The target is the UPF0738 protein NK662_07170 from Bacillaceae.

Target sequence: MRKTTIVTEARQTGDVLLLHTERLDVEAAGLRPRGHVLVDSDGFAFLYILETEQDFVYLSMPEAVWPQLKQALAGKQPVWADVNGVRMELEHLQEELAYLVENIEGNANYGDEFVSRVEAVFLA

Starting nanobody, numbered sequentially along the chain: EVQLVESGGRLVRTGGSLRLSCAASGLTISNYLMSWFRQAPGKEREVVADIDGINGATWHADFVKGRFTISRDNAKNTVYLQMNSLKPEDTAVYYCARFAEGSVSDYDHWGQGTQVTVSS

The predicted pose of the binder on its target:
């Protein structure tokens, strides 16, 4: 039912950070950024919600791209995703992610290993 | 018929702990984004936490940082809210809700609520 695409690469592209994703079997032109981020603490990823008329599609930002996300937060750099060749700005990503990093810091409710990895990248 | 039934709310002292449960019937929580909301007297409802039933991904409001944790047990078809270090400002009716799929992005099913009262 719910589809997830995984960010495989984060690349500086002009003035934006562009997240490249795995091919997703859905019409990407119908995807709309929802501006909300969930924590997948077991999978060590942040999930940005994209939506269609019928369902959610999750854009998974795994640990491997967190350093580039940290740099984008620090520089207030717009973040975009390329999903099946369609580029879209991930609205509110920076404020959502900054909020989550603060919410996760020192927060054993998310599990010690996840918290430690977030702190090591975003707060080191 | 879809039903969400909250339980576990009661009077507790400041600093206390409480676990709320939301038992679902007529829907399978593992298919949906589920949320806890709260509403204090004279205030609008506000989202407390979200959980995706499929993968367990979560979100928590900043005003409950470090104190509340949403979780679920798909085998029991139940969503939980563990509430620690309770404060008087946490006094509210707490509601469980399902986020609607489809063209209307809104919550379409709500429980009747469970009252949490935190005394000084």
């Amino acid at each position: 039912m719910r589809k997830t695409t995984i960010v495989t690469e984060a690349r500086q592209t002009g003035d934006v950070l562009l997240l490249h994703t795995e091919r997703l079997d859905v019409e990407a032109a119908g995807l709309r950024p929802r501006g909300h981020v969930l924590v997948d603490s077991d999978g060590f990823a942040f999930l940005y919600i994209l939506e269609t008329e019928q369902d959610f599609v999750y854009l998974s930002m795994p640990e491997a791209v967190w350093p580039q996300l940290k740099q984008a937060l620090a520089g207030k750099q717009p973040v975009w995703a390329d999903v099946n060749g369609v580029r879209m700005e991930l609205e509110h990503l920076q404020e959502e992610l900054a909020y989550l990093v603060e919410n996760i810091e020192g927060n054993a409710n998310y599990g010690d290993e996840f918290v430690s990895r977030v702190e090591a990248v975003f707060l080191a | 018929e879809v039903q969400l039934v909250e339980s576990g709310g009661r009077l507790v002292r400041t600093g206390g702990s409480l676990r709320l449960s939301c038992a679902a019937s007529g829907l399978t929580i593992s298919n949906y984004l589920m949320s806890w909301f709260r509403q204090a007297p004279g205030k609008e409802r506000e989202v407390v936490a979200d959980i995706d039933g499929i993968n367990g991904a979560t979100w928590h409001a900043d005003f409950v940082k470090g104190r509340f944790t949403i979780s679920r047990d798909n085998a029991k078809n139940t969503v939980y809210l563990q509430m620690n270090s309770l404060k008087p400002e946490d006094t509210a009716v707490y509601y469980c809700a399902r986020f609607a799929e489809g063209s209307v992005s809104d919550y379409d099913h709500w429980g009747q609520g469970t009252q949490v009262t935190v005394s000084s």

All structures and effects described here are computational predictions, evaluated at the binding interface rather than measured.

The first mutant carries I54V in CDR2 and S105A in CDR3. In the starting nanobody, I54 rests against target R2 and S105 hydrogen-bonds to target E51. With this pair, predicted binding stays about where it was, and the starting design remains the current lead. V54 only grazes target R2, and A105 has little contact with target R34 and E51. Neither original interaction seems essential, although new packing between binder E101 and target D55 may offset a loss.

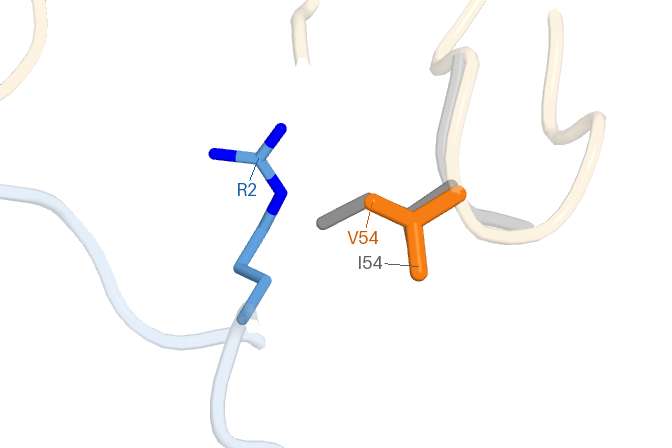
I54V beside target R2, with the old side chain in gray, the new one in orange and the target in blue. Dashes in these pictures mark polar contacts in a single prediction; the text goes by what most predictions agree on, which may be fewer bonds.

E101H and S103N both alter CDR3, where E101 lies near the like-charged target D55 and S103 brushes target E53. In terms of predicted binding, this mutant is severely impaired. It cannot be placed reliably on the target, so its contacts are unknown. Removing a charge repulsion might be expected to help, and the original contacts do not explain the loss.

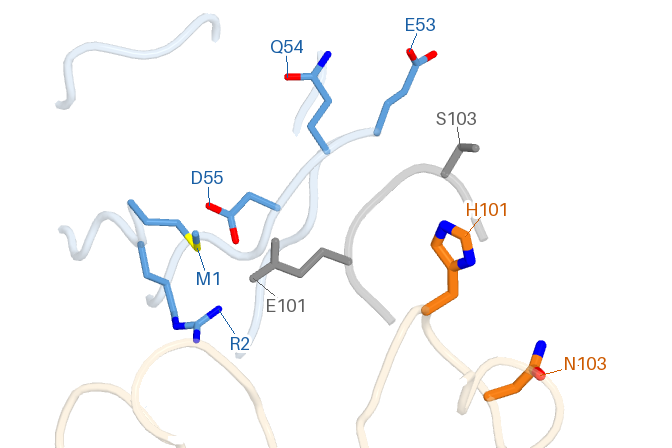
E101H and S103N overlaid on the lead's pose, with target R2, E53, Q54 and D55.

L33V shortens a CDR1 side chain that lies against target F56, while G56Y adds a ring at a CDR2 position in slight contact with target V39. If tested, this mutant is expected to fall far behind the current lead. No dependable binding mode emerges. Valine may reach the target's phenylalanine poorly, or tyrosine may not fit in place of glycine.

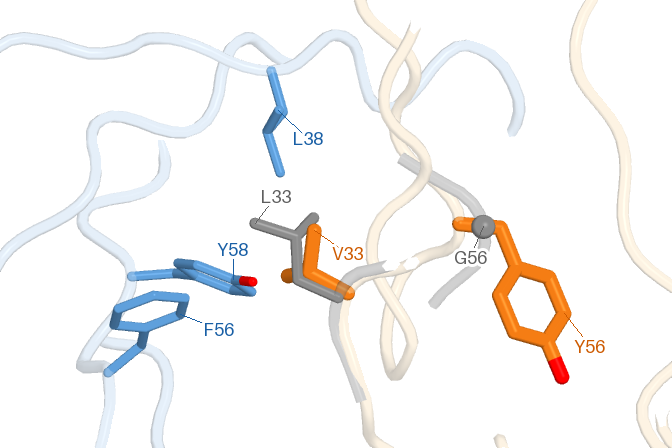
L33V and G56Y overlaid on the lead's pose, with target L38, F56 and Y58.

A57L enlarges a CDR2 residue nestled against target L38 and D40, and F99Y adds a hydroxyl to the CDR3 ring that meets target R34 and F56. With these substitutions, predicted binding drops sharply. The nanobody's placement becomes uncertain. Both changes add bulk at existing contacts, so crowding at either is plausible.

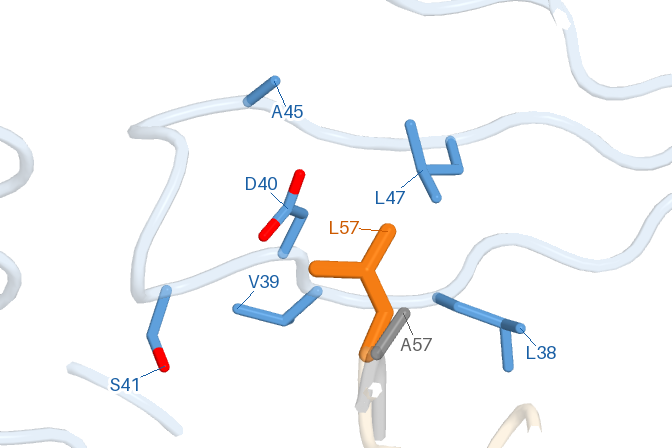
A57L overlaid on the lead's pose, near target L38, V39, D40 and L47.

D52Q is paired with G102R. In CDR2, D52 lies against target R2 and Y58, forming a salt bridge with the arginine and a hydrogen bond with the tyrosine; in CDR3, G102 skims the target loop from T52 to D55. Modelled binding is greatly weakened in this mutant, which has no well-defined pose. Neutral glutamine cannot keep the salt bridge, and arginine may be too large to sit beside the loop despite the acidic residues there.

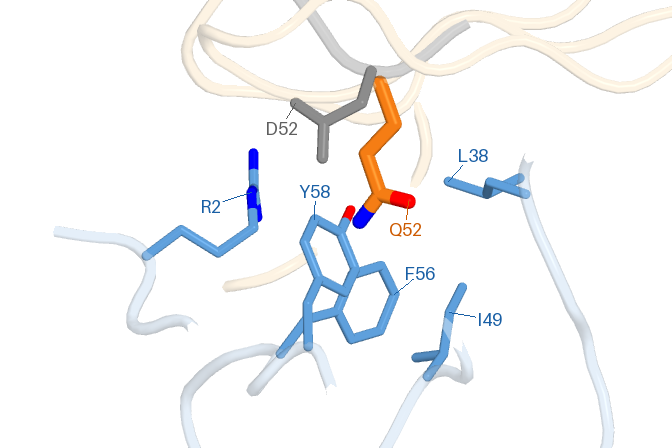
D52Q superimposed on the lead's pose, with target R2, L38, F56 and Y58.

N31P and T58A change residues that bond through their main chains: N31 in CDR1 to target R2, and T58 in CDR2 to the backbone of target strand residue V39. In a test, the mutant is predicted to trail the current lead by a wide margin. Its contacts cannot be assigned. Proline may distort CDR1, while alanine, though capable of the same backbone bond, favors an extended strand less than threonine does.

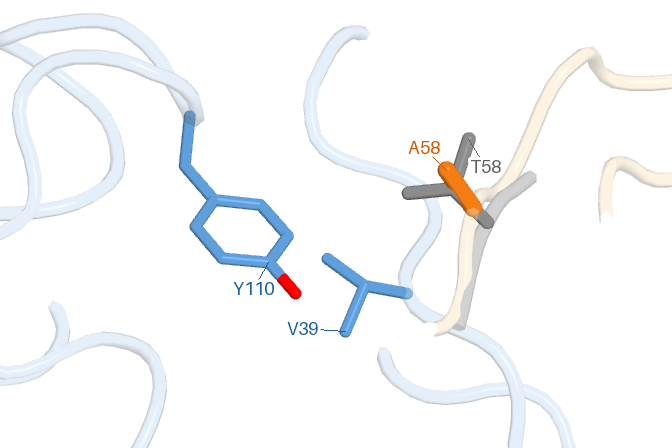
T58A superimposed on the lead's pose, with target V39 and Y110.

L33I shifts the branch point of the side chain touching target F56, and I54G removes the one resting on target R2. With this pair, predicted binding goes up, and the mutant becomes the current lead. I33 contacts target L38 as well as F56, G54 only brushes target M1, and binder S105 loses its hydrogen bond to target E51. Isoleucine may fit the hydrophobic face of the target strands better, and glycine may ease the CDR2 turn, but their contributions cannot be separated.

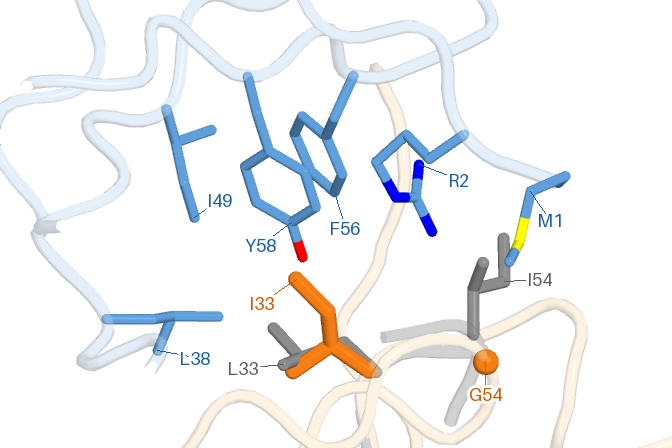
L33I and I54G among target M1, R2, L38, I49, F56 and Y58.

On this background, G54L places a large side chain where glycine grazes target M1, and A57S adds a hydroxyl to the methyl group facing target L38 and D40. Binding-wise, the mutant is predicted to be strongly impaired. No reliable complex is obtained. Leucine could restrict the CDR2 turn, or serine could bury a polar group against the target's leucine.

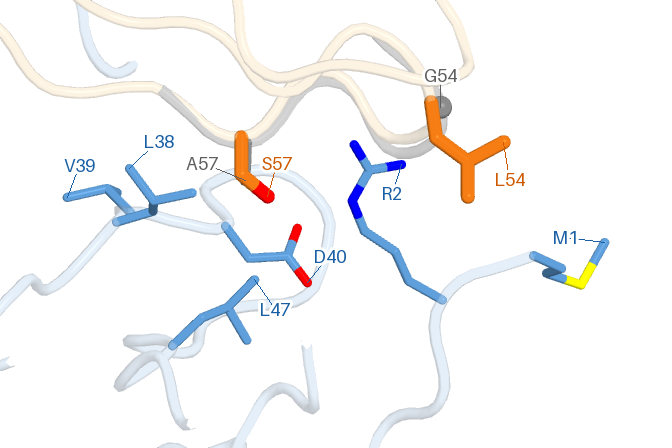
G54L and A57S with target M1, R2, L38 and D40.

Y32L replaces a CDR1 residue in marginal contact with target R2. It comes with E101A, which trims a glutamate that, in the current lead, forms a salt bridge with target R2 and touches target F56 but sits near the acidic target D55. If tested, the mutant is expected to come out ahead, and it becomes the current lead, retaining L33I and I54G. L32 remains peripheral, whereas A101 settles against target Q54, D55 and F56, and the backbone of binder G102 gains a hydrogen bond to target E51. Relief of repulsion and a closer fit of CDR3 may outweigh the lost salt bridge, although Y32L could also contribute.

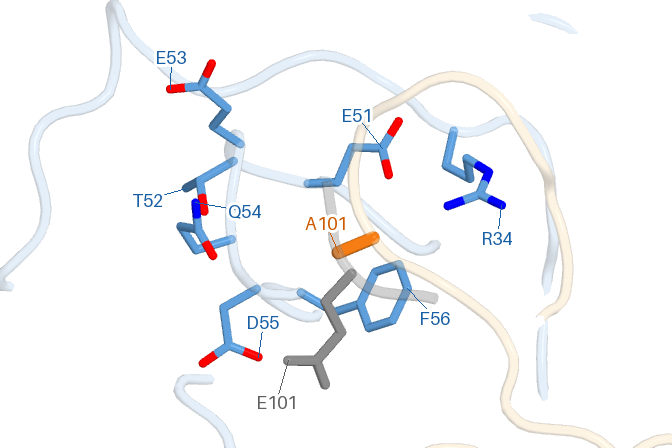
E101A beside target R34 and the stretch from E51 to F56.

L32H alters the residue at the fringe of target R2, and D52T replaces the aspartate that pairs with that arginine and hydrogen-bonds to target Y58. With these changes, computed binding falls steeply. The mutant has no trustworthy pose. Loss of the salt bridge is a likely cause, though an effect of histidine on CDR1 is not excluded.

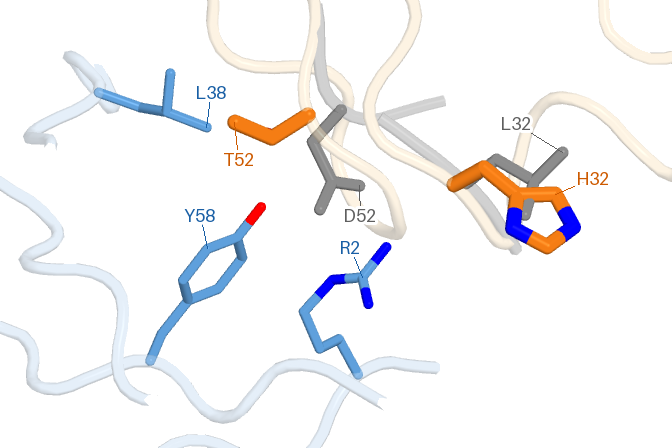
L32H and D52T laid onto the lead's pose, with target R2, L38 and Y58.

D52L and D106R each replace an aspartate in a salt bridge, D52 with target R2 and CDR3 residue D106 with target R34. In predicted binding, this mutant is much poorer than the current lead. Its position on the target is unresolved. Leucine offers neither charge nor a side-chain hydrogen bond, and the new arginine would probably repel target R34.

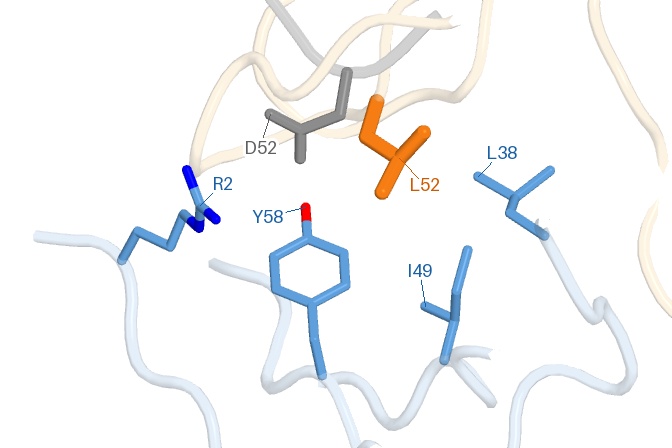
D52L with target R2, L38, I49 and Y58.

I33E and F99W change residues that share target F56, with F99 also lying against target R34 and I49. A test is expected to put this mutant far below the current lead. No convincing arrangement of the complex is found. A carboxylate is probably costly to bury on this hydrophobic patch, and tryptophan may exceed the space that phenylalanine fills.

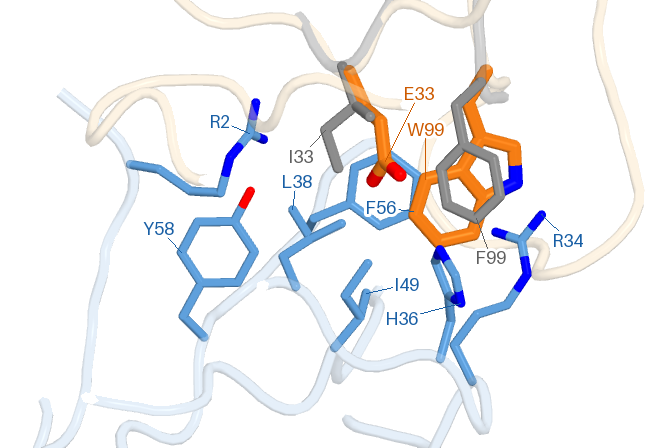
I33E and F99W laid onto the lead's pose, with target R34, L38, I49 and F56.

D52L is next combined with W59K. Binder D52 engages target R2 and Y58, while W59 in CDR2 spans target H36 on a strand and target Y99 and L100 on a helix. With this combination, predicted binding declines heavily, and the new contacts cannot be determined. Beyond the lost aspartate, a flexible, charged lysine is likely a poor replacement for the broad indole surface.

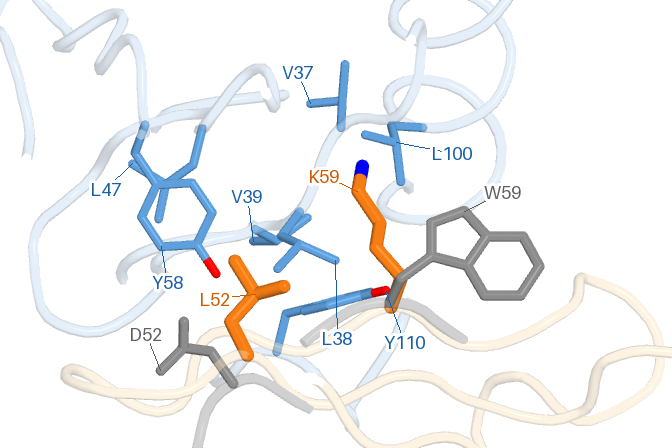
W59K and D52L overlaid on the lead's pose, with target L38, Y58, L100 and Y110.

D52T with A57D removes the carboxylate facing target R2 and Y58 and introduces one where alanine meets target L38 and D40. The mutant's modelled binding is badly impaired. It adopts no clear pose. The new aspartate may be repelled by target D40, compounding the loss of the salt bridge.

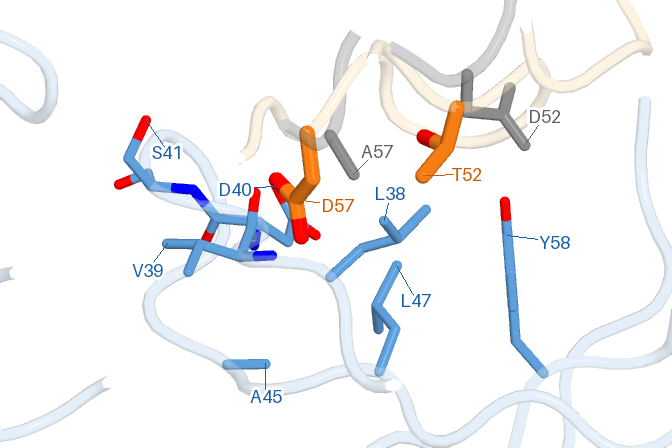
A57D and D52T overlaid on the lead's pose, with target L38, D40, L47 and Y58.

D52S and D106G put small neutral residues in place of the partners of target R2 and R34, respectively. If tested, this mutant is predicted to lag far behind the current lead. Its interface cannot be modelled with confidence. Since neither substitution adds bulk or an opposing charge, the missing salt bridges are a likelier explanation than crowding.

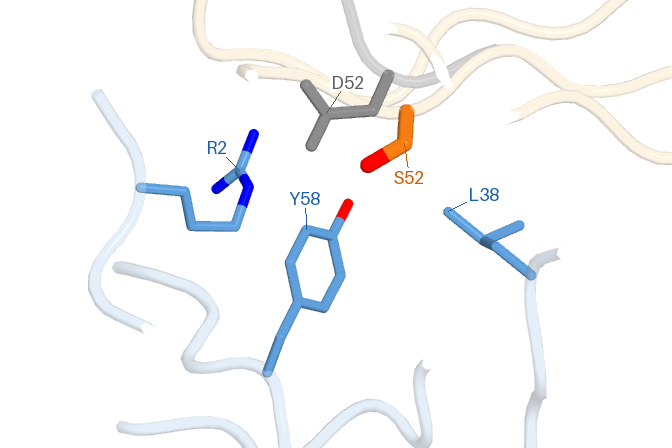
D52S superimposed on the lead's pose, with target R2, L38 and Y58.

A57R lengthens the side chain against target L38 and D40, and A101G removes the methyl group against target Q54, D55 and F56. With this pair, expected binding goes down greatly, leaving the pose in doubt. Arginine could in principle pair with target D40 but may not fit, while glycine gives up packing and may loosen CDR3.

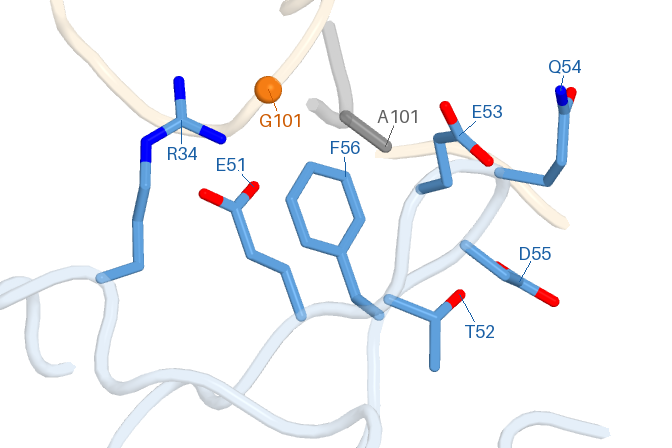
A101G superimposed on the lead's pose, beside target R34 and E51 through F56.

N55D adds a charge at a CDR2 position lightly touching target L47 and Y58, and A101P replaces the alanine next to target Q54, D55 and F56. Binding-wise, the mutant is computed to be far worse. No reliable contacts can be read from it. Proline may bend CDR3 and disturb the bond from binder G102 to target E51, or the added charge may sit poorly near the target's leucine.

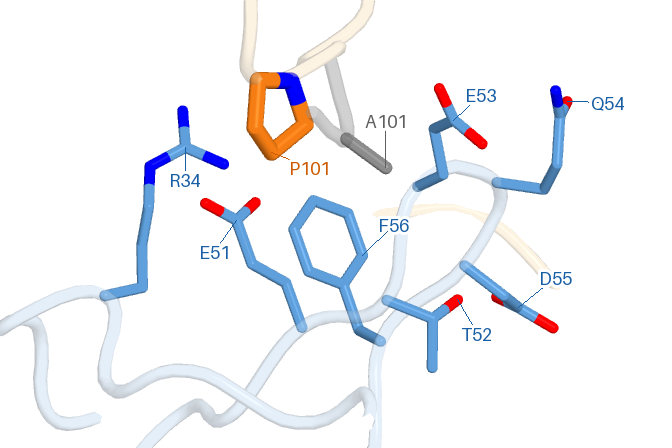
A101P laid onto the lead's pose, beside target R34, E51, Q54, D55 and F56.

D52L and A57R together alter the CDR2 contacts with target R2 and Y58 and with target L38 and D40. In a test, this mutant is expected to fall far short of the current lead. Its binding geometry is uncertain. The result fits a need for aspartate at binder position 52 and for a small nonpolar residue at 57, though neither position is ever changed alone.

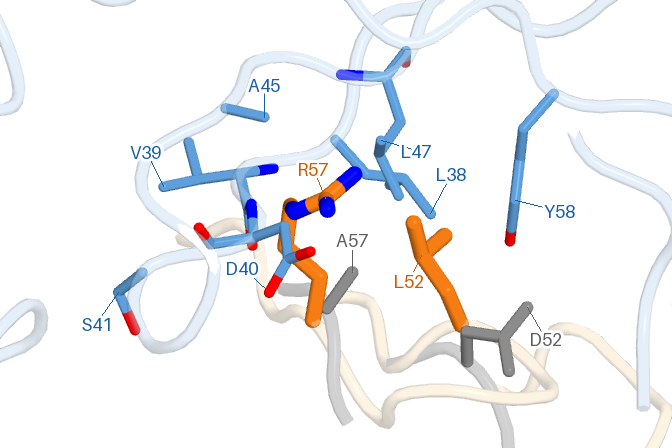
A57R and D52L laid onto the lead's pose, with target L38, D40, L47 and Y58.

The best design overall carries Y32L, L33I, I54G and E101A. Its interface is modelled with confidence, and it is predicted to bind far better than the starting nanobody.

Final sequence: EVQLVESGGRLVRTGGSLRLSCAASGLTISNLIMSWFRQAPGKEREVVADIDGGNGATWHADFVKGRFTISRDNAKNTVYLQMNSLKPEDTAVYYCARFAAGSVSDYDHWGQGTQVTVSS

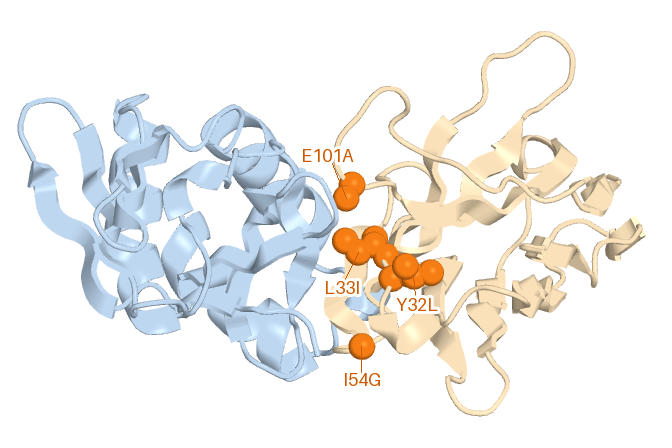
The whole final complex, with the target in pale blue, the binder in pale orange and the side chains that differ from the start as orange spheres.

The predictions favor a binder that covers the target's hydrophobic strand surface and supplies acidic partners for the nearby arginines. Binder I33 and F99 provide nonpolar contact with target F56, and the ring of W59 spans target H36, Y99 and L100. Aspartates are preferred at binder position 52, for target R2 and Y58, and at 106, for target R34. Small residues are favored elsewhere on the binder: alanine at 57 against target L38 and D40, alanine at 101 beside the acidic target loop, and glycine at 54.

The model also includes main-chain hydrogen bonds from binder N31, T58, A100 and G102 to target R2, V39, R34 and E51, respectively. Binder D50 bonds to target H36, and framework residues H60, D62, K65, G66, F68 and T69 line the target segment from Y99 to Y110, although no mutant probes these side chains.

The predictions argue against removing the aspartates at binder positions 52 and 106, adding bulk or polarity at 57, enlarging F99, placing charge at 33 or 59, and using glutamate, histidine, glycine or proline at 101. Because every mutant carries two substitutions, each single-position preference is an inference, best supported at positions 52 and 57, where varied replacements all accompany large predicted losses.